# Side-chain replacements in a minibinder against accelerated cell death 6

The target is the protein accelerated cell death 6 from Quercus, possibly a single domain of it.

Target sequence: MDVGLFNAAISGNDSFFEEIGGVNLNLKQVTRRGNSVLHVAAKSGKVQIMKKVLDSQPSLLYMENCKGNTALHIAASLGHVDMTKRLISCAKDQEAAVKNLLLRKINLGKNTALHEAIRNDHYDIVELLIREDPELASFTNNALESPLFLAY

Starting binder sequence: SHASDALYLLLLRIRAKLRSLEKEERSGDSDDPEELAEAIRRLRNLMDLIREVMREERRRRRRRDDDSSDS

Every structure and effect described here comes from a computed prediction rather than a measurement.

## Trial 1: D5R and L43R

Together, D5R and L43R are predicted to destabilize the complex severely. In the starting design, Asp5 on the binder's first helix makes no lasting contact, while Leu43 on the second rests against target Tyr123. The variant cannot be placed reliably. A charged arginine probably suits that aromatic surface poorly, though either replacement could contribute.

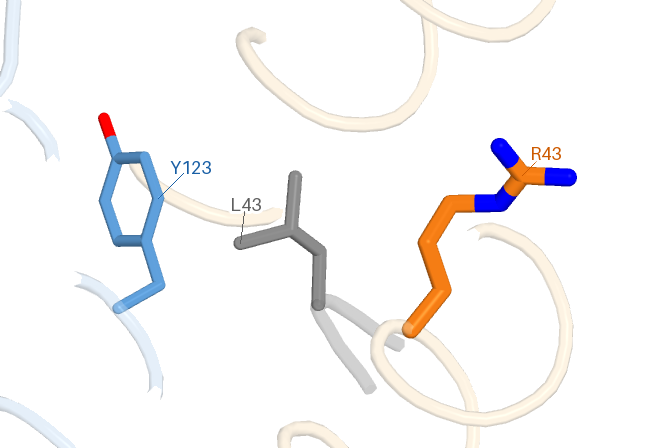
L43R is shown beside target Tyr123, with the old side chain gray, the new one orange and target residues blue. Here and below, any dashes link polar atoms that lie close in one sampled model; the text goes by what most predictions agree on, which may be fewer bonds.

## Trial 2: L9A and D29E

L9A with D29E leaves predicted binding essentially unchanged, and neither is kept. Binder Leu9 lies against target Phe149, whereas alanine only grazes target Leu148. Binder Val53 also loses target Pro134, and loop position 29 stays off the interface. The leucine's bulk appears dispensable.

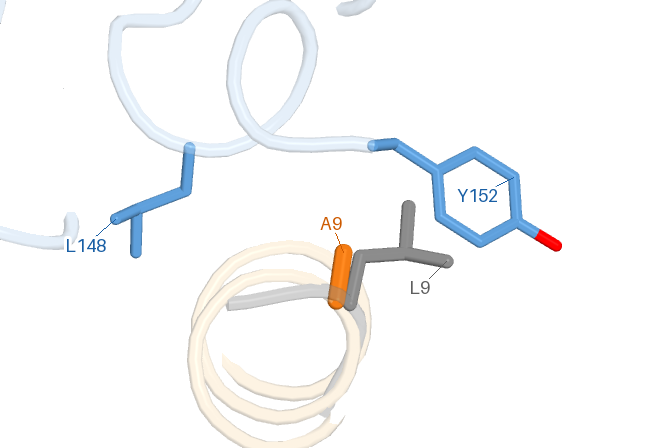
L9A is shown near target Leu148 and Tyr152, with the old binder laid onto the new pose.

## Trial 3: R13Y

R13Y makes the binder far less likely to bind, by the model. Binder Arg13 lies along target Ile118 and hydrogen-bonds to its backbone, with a further hydrogen bond to target Tyr123 and a salt bridge to target Asp121. With tyrosine, no dependable pose emerges. Perhaps the broad, rigid ring cannot fit where a flexible arginine does.

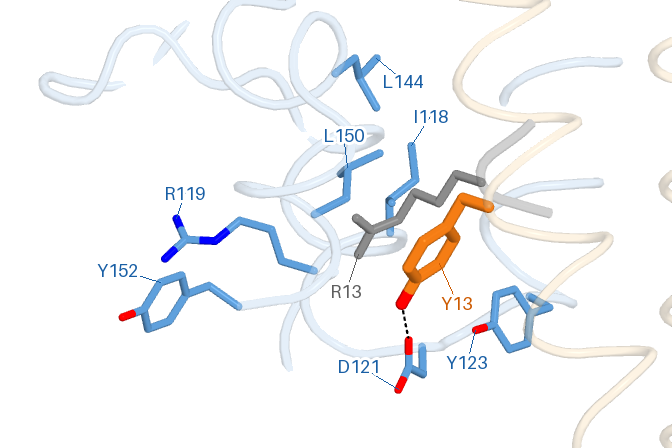
R13Y is shown among target residues including Ile118, Asp121 and Tyr123.

## Trial 4: L9S

L9S is predicted to diminish binding. The binder leucine's contact with target Phe149 gives way to an uncertain pose. Since alanine is tolerated here, lost bulk is an unlikely explanation. Serine's polarity or weaker preference for helices is more plausible.

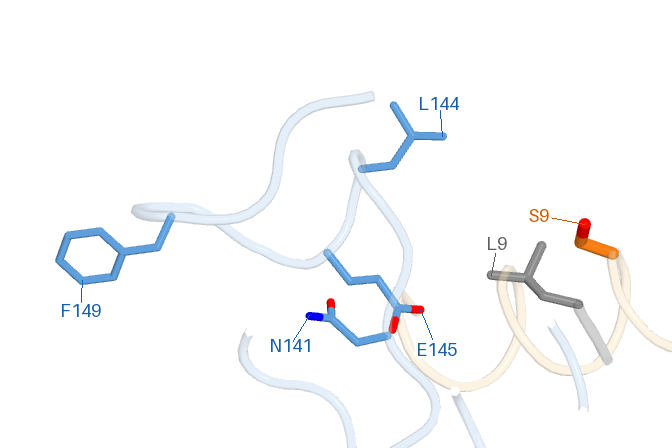
L9S is shown with target Asn141, Leu144, Glu145 and Phe149.

## Trial 5: L7V and D66G

A large loss of predicted binding follows L7V and D66G. Binder Leu7 sits against target Ala137, while binder Asp66 has no regular partner, and the variant finds no convincing placement. The shorter valine may fail to reach the target, but glycine could also loosen the second helix.

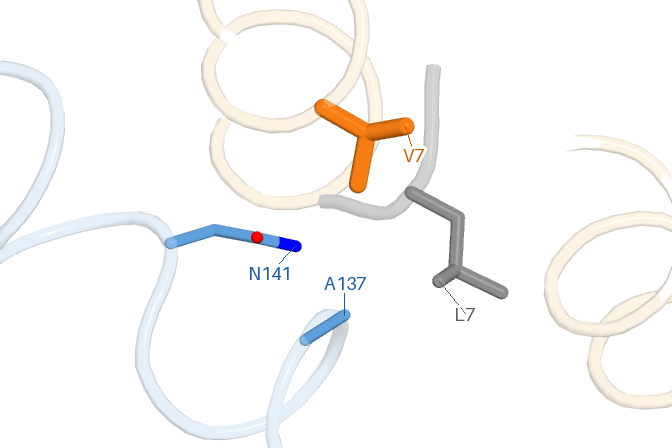
L7V is shown beside target Ala137 and Asn141.

## Trial 6: L46W

L46W is predicted to destabilize the complex greatly. Binder Leu46 nestles among Tyr123, Val126 and Glu127 on a target helix, and with tryptophan the pose becomes unreliable. The site seems to fit leucine closely, with little room for an indole ring.

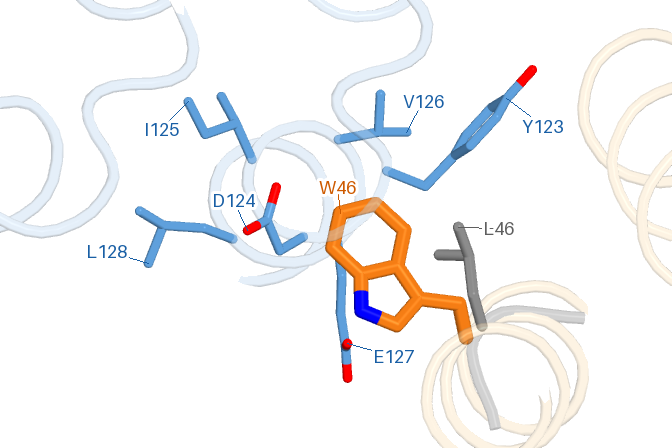
L46W is shown near target Tyr123, Val126 and Glu127, with the variant laid onto the earlier pose.

## Trial 7: R13V and I14F

R13V and I14F together are predicted to boost binding, and this variant becomes the working design. Binder Val13 gives up the arginine's polar network and meets target Leu150. Binder Phe14 retains the isoleucine's contact with target Tyr123 and adds Val126.

The pose shifts as well. Binder Lys17 leaves target Tyr123 for a salt bridge with Asp121, the charge Arg13 previously paired with. Binder Ala6 and Ile50 gain target Ala137 and Ile130, respectively, and binder Leu9 leaves target Phe149. Better nonpolar packing with a substitute salt bridge could explain the gain, but neither replacement can be credited alone.

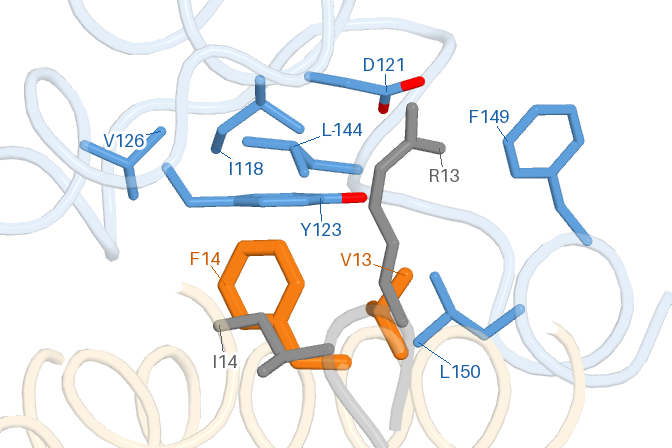
R13V and I14F are shown among target residues including Asp121, Tyr123, Val126 and Leu150.

## Trial 8: L10Q and L46I

With L10Q and L46I, the model finds binding much less likely. In the working design, binder Leu10 touches target Leu144, and binder Leu46 still meets target Tyr123, Val126 and Glu127. The variant has no trustworthy pose. Glutamine brings an amide to a nonpolar contact and isoleucine branches closer to the backbone, so either might spoil the fit.

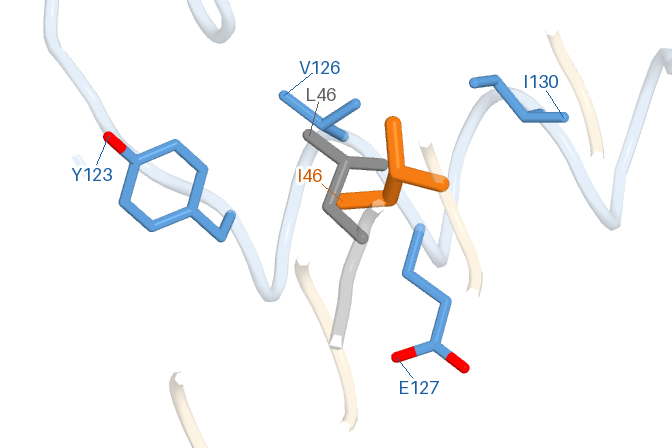
L46I is shown with target Tyr123, Val126, Glu127 and Ile130.

## Trial 9: L49P

L49P is predicted to destabilize the complex. Binder Leu49 spans target Glu127 and Arg131, but proline reaches only Glu127. Binder Val13 loses target Leu150, and binder Arg42 loses its salt bridge to target Asp124, while binder Glu52 gains one to target Arg131. Against target Ile130, binder Leu7 and Val53 take over from Ile50. Proline lacks a backbone amide hydrogen and probably distorts the second helix.

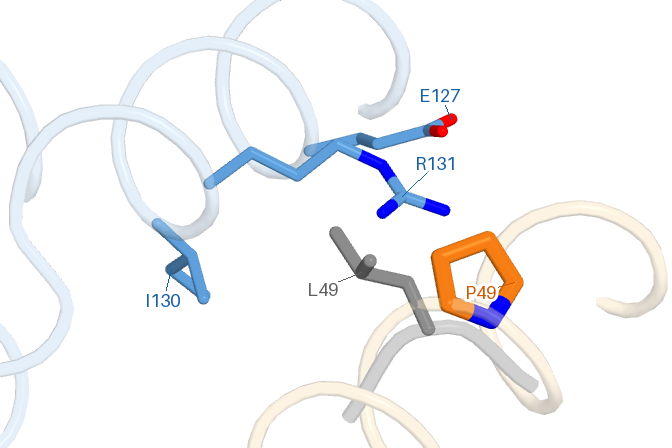
L49P is shown beside target Glu127, Ile130 and Arg131.

## Trial 10: K17E and A39I

Predicted binding falls sharply with K17E and A39I. Binder Lys17 pairs with target Asp121, and binder Ala39 just brushes target Tyr123. After the replacements, the binder's position is uncertain. Glutamate would be expected to repel Asp121, although crowding by isoleucine may also matter.

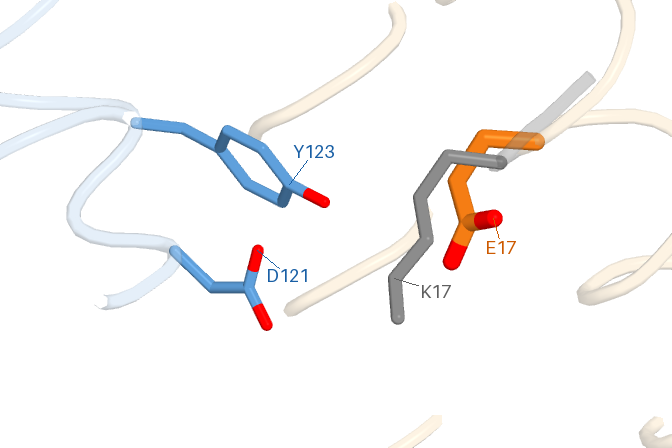
K17E is shown with target Asp121 and Tyr123.

## Trial 11: L43G

L43G is predicted to diminish binding drastically. Glycine removes the binder side chain that rests on target Tyr123, and no reliable pose remains. This single replacement suggests that Leu43 matters in its own right, through packing, helix stability or both, consistent with the loss in the pair containing L43R.

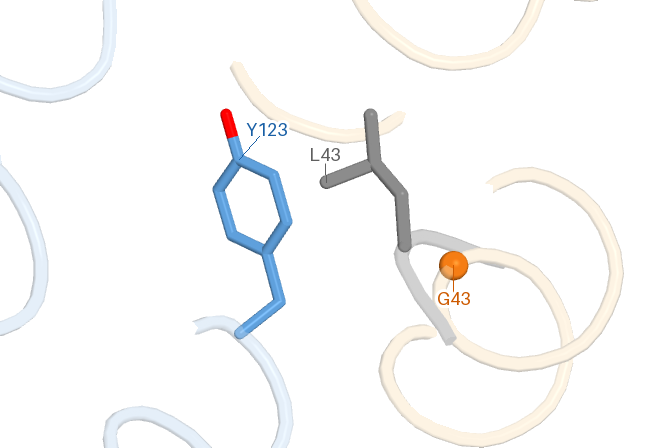
L43G is shown beside target Tyr123.

## Trial 12: K17F and L46Q

By the model, K17F with L46Q makes the binder far less likely to bind, and its placement becomes doubtful. Phenylalanine cannot reproduce the binder lysine's salt bridge to target Asp121. Glutamine puts a polar group where leucine meets target Tyr123, Val126 and Glu127. Both are plausible liabilities, and this trial cannot separate them.

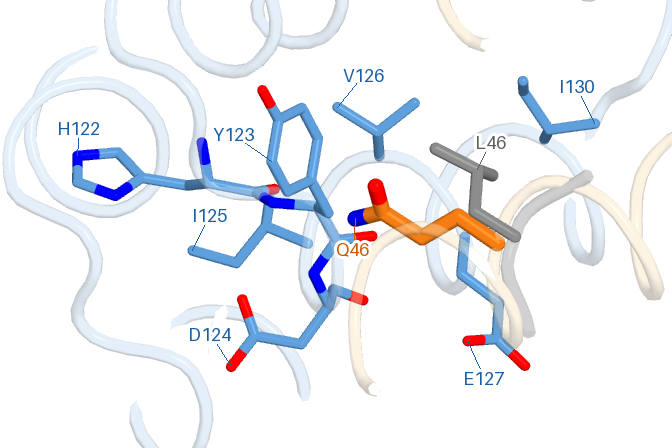
L46Q is shown near target Tyr123, Val126 and Glu127, with the variant laid onto the earlier pose.

## Trial 13: S68G

S68G has no appreciable effect on predicted binding and is not carried forward. Neither residue at this position near the binder's C-terminus engages the target. Elsewhere, binder Val13 trades target Leu150 for Ala151, binder Leu7 gains target Ile130, and binder Glu57 moves away from the like-charged target Glu135. These adjustments apparently matter little overall.

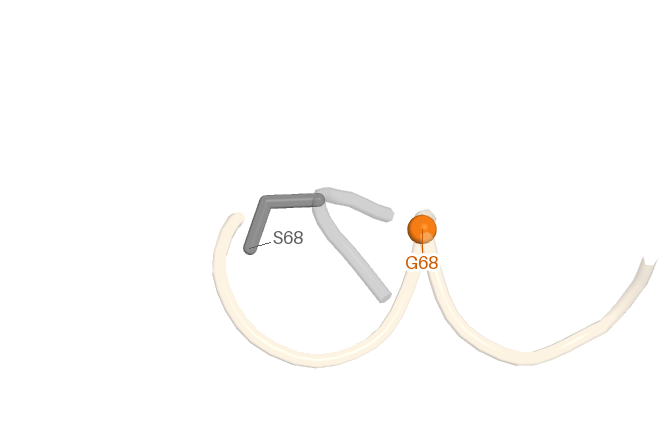
S68G is shown with the old binder laid onto the new pose and no target residue close enough to draw.

## Trial 14: V53M

V53M is predicted to destabilize the complex substantially. Methionine keeps the binder valine's contact with target Pro134 and adds Ile130, but binder Leu7 loses target Ala137. The longer side chain may push the first helix out of place, though these modest contact changes hardly account for so large a loss.

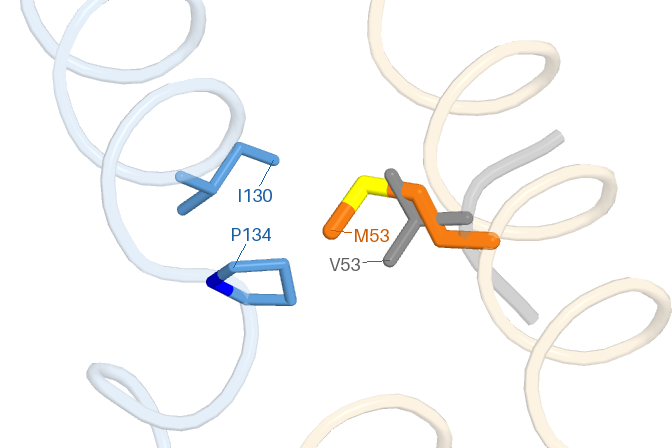
V53M is shown with target Ile130 and Pro134.

## Trial 15: H2N and L9A

Predicted binding holds roughly steady with H2N and L9A, so the working design stays as it is. Binder position 2 only skims target Ser138 with either residue, and position 9 now has no consistent contact as leucine or alanine. Binder Leu7 picks up target Ile130 without evident benefit. Both replaced positions seem peripheral.

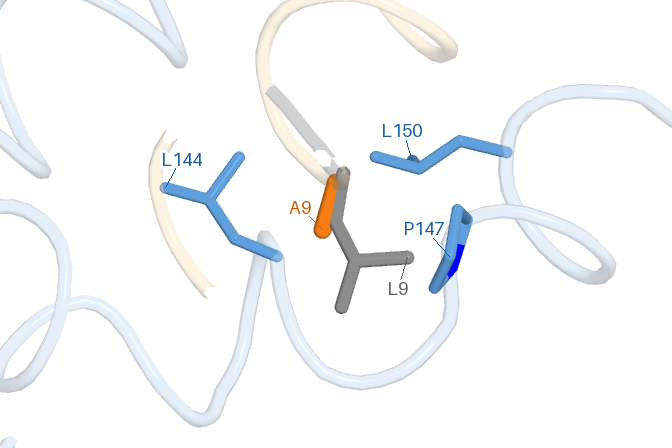
L9A is shown near target Leu144, Pro147 and Leu150.

## Trial 16: A3F

A3F is predicted to diminish binding severely. Binder Ala3 sits against target Glu135, and phenylalanine leaves the complex without a credible pose. The first helix probably approaches too closely here to accommodate a ring, and an acidic neighbor offers it little hydrophobic surface.

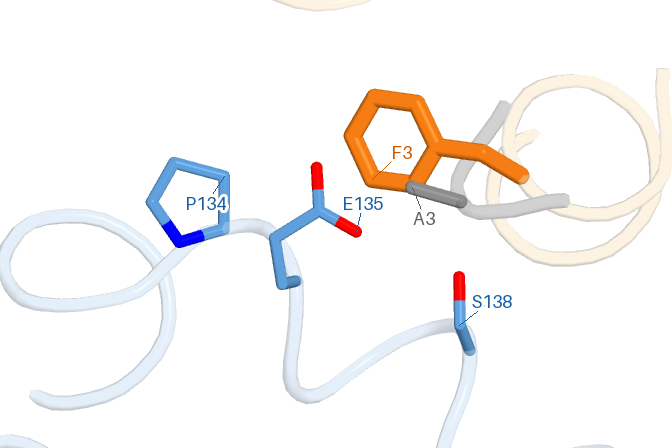
A3F is shown beside target Pro134, Glu135 and Ser138.

## Trial 17: F14Y

F14Y is predicted to stabilize the complex and enters the working design. Binder Tyr14 stays against target Tyr123 but loses the phenylalanine's contact with Val126. Target Ile130 now meets binder Leu7 instead of Ile50. The hydroxyl may suit a partly exposed position, but no new hydrogen bond appears, and the contacts leave the gain unexplained.

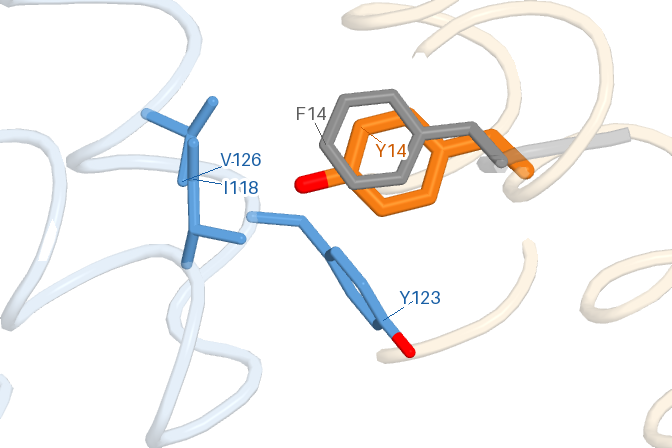
F14Y is shown with target Ile118, Tyr123 and Val126.

## Trial 18: D5A

With D5A, the binder is less likely to bind, by the model, and the replacement is dropped. Neither aspartate nor alanine makes a persistent contact, so the interface offers no explanation. An acidic residue near the start of a helix can stabilize its dipole, which might matter for D5R too.

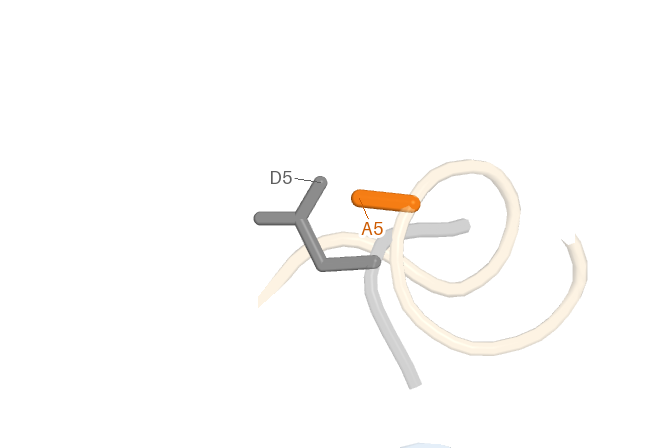
D5A is shown with no target residue close enough to draw.

## The final design

The best design overall comes from trial 17. It differs from the start by R13V and I14Y and is predicted to bind far better, with a confidently modelled interface.

Final binder sequence: SHASDALYLLLLVYRAKLRSLEKEERSGDSDDPEELAEAIRRLRNLMDLIREVMREERRRRRRRDDDSSDS

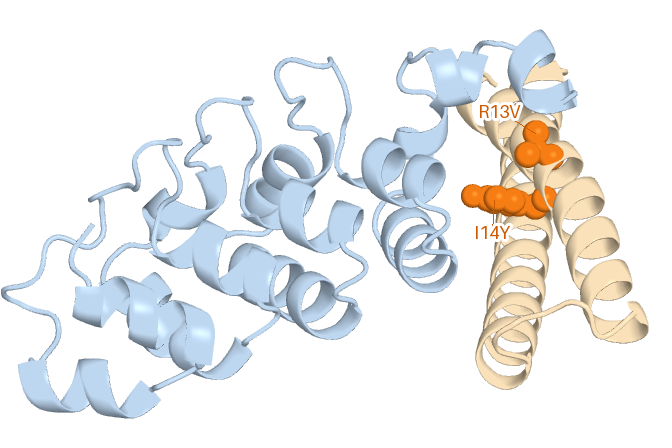
The whole final complex is shown with the target pale blue, the binder pale orange and side chains that differ from the start as orange spheres.

## What this target wants from a binder

The predictions favor two helices presenting closely fitted, mostly nonpolar side chains. Target Tyr123 is central, contacted by binder Tyr14, Leu43 and Leu46. An aromatic residue is favored at binder position 14, tyrosine over phenylalanine, and leucine at 43 and 46. Further along the second helix, binder Leu49 covers target Glu127, Ile130 and Arg131, and compact Val53 meets target Pro134.

On the first helix, the model favors a small Ala3 against target Glu135. Binder Ala6 and Leu7 meet target Ala137, Leu7 also reaches Ile130, and binder Leu10 and Val13 meet target Ile118 and Leu150, respectively. Positive charges at binder positions 17 and 42 complement target Asp121 and Asp124. Support for positions 7, 10, 17 and Val13 comes from paired replacements, and positions 6 and 42 are untested.

The predictions disfavor large rings at binder positions 3, 13 and 46, methionine at 53, glycine at 43 and proline at 49. Position 9 accepts alanine but fares worse with serine, and Asp5 is best retained even though it makes no steady contact with the target.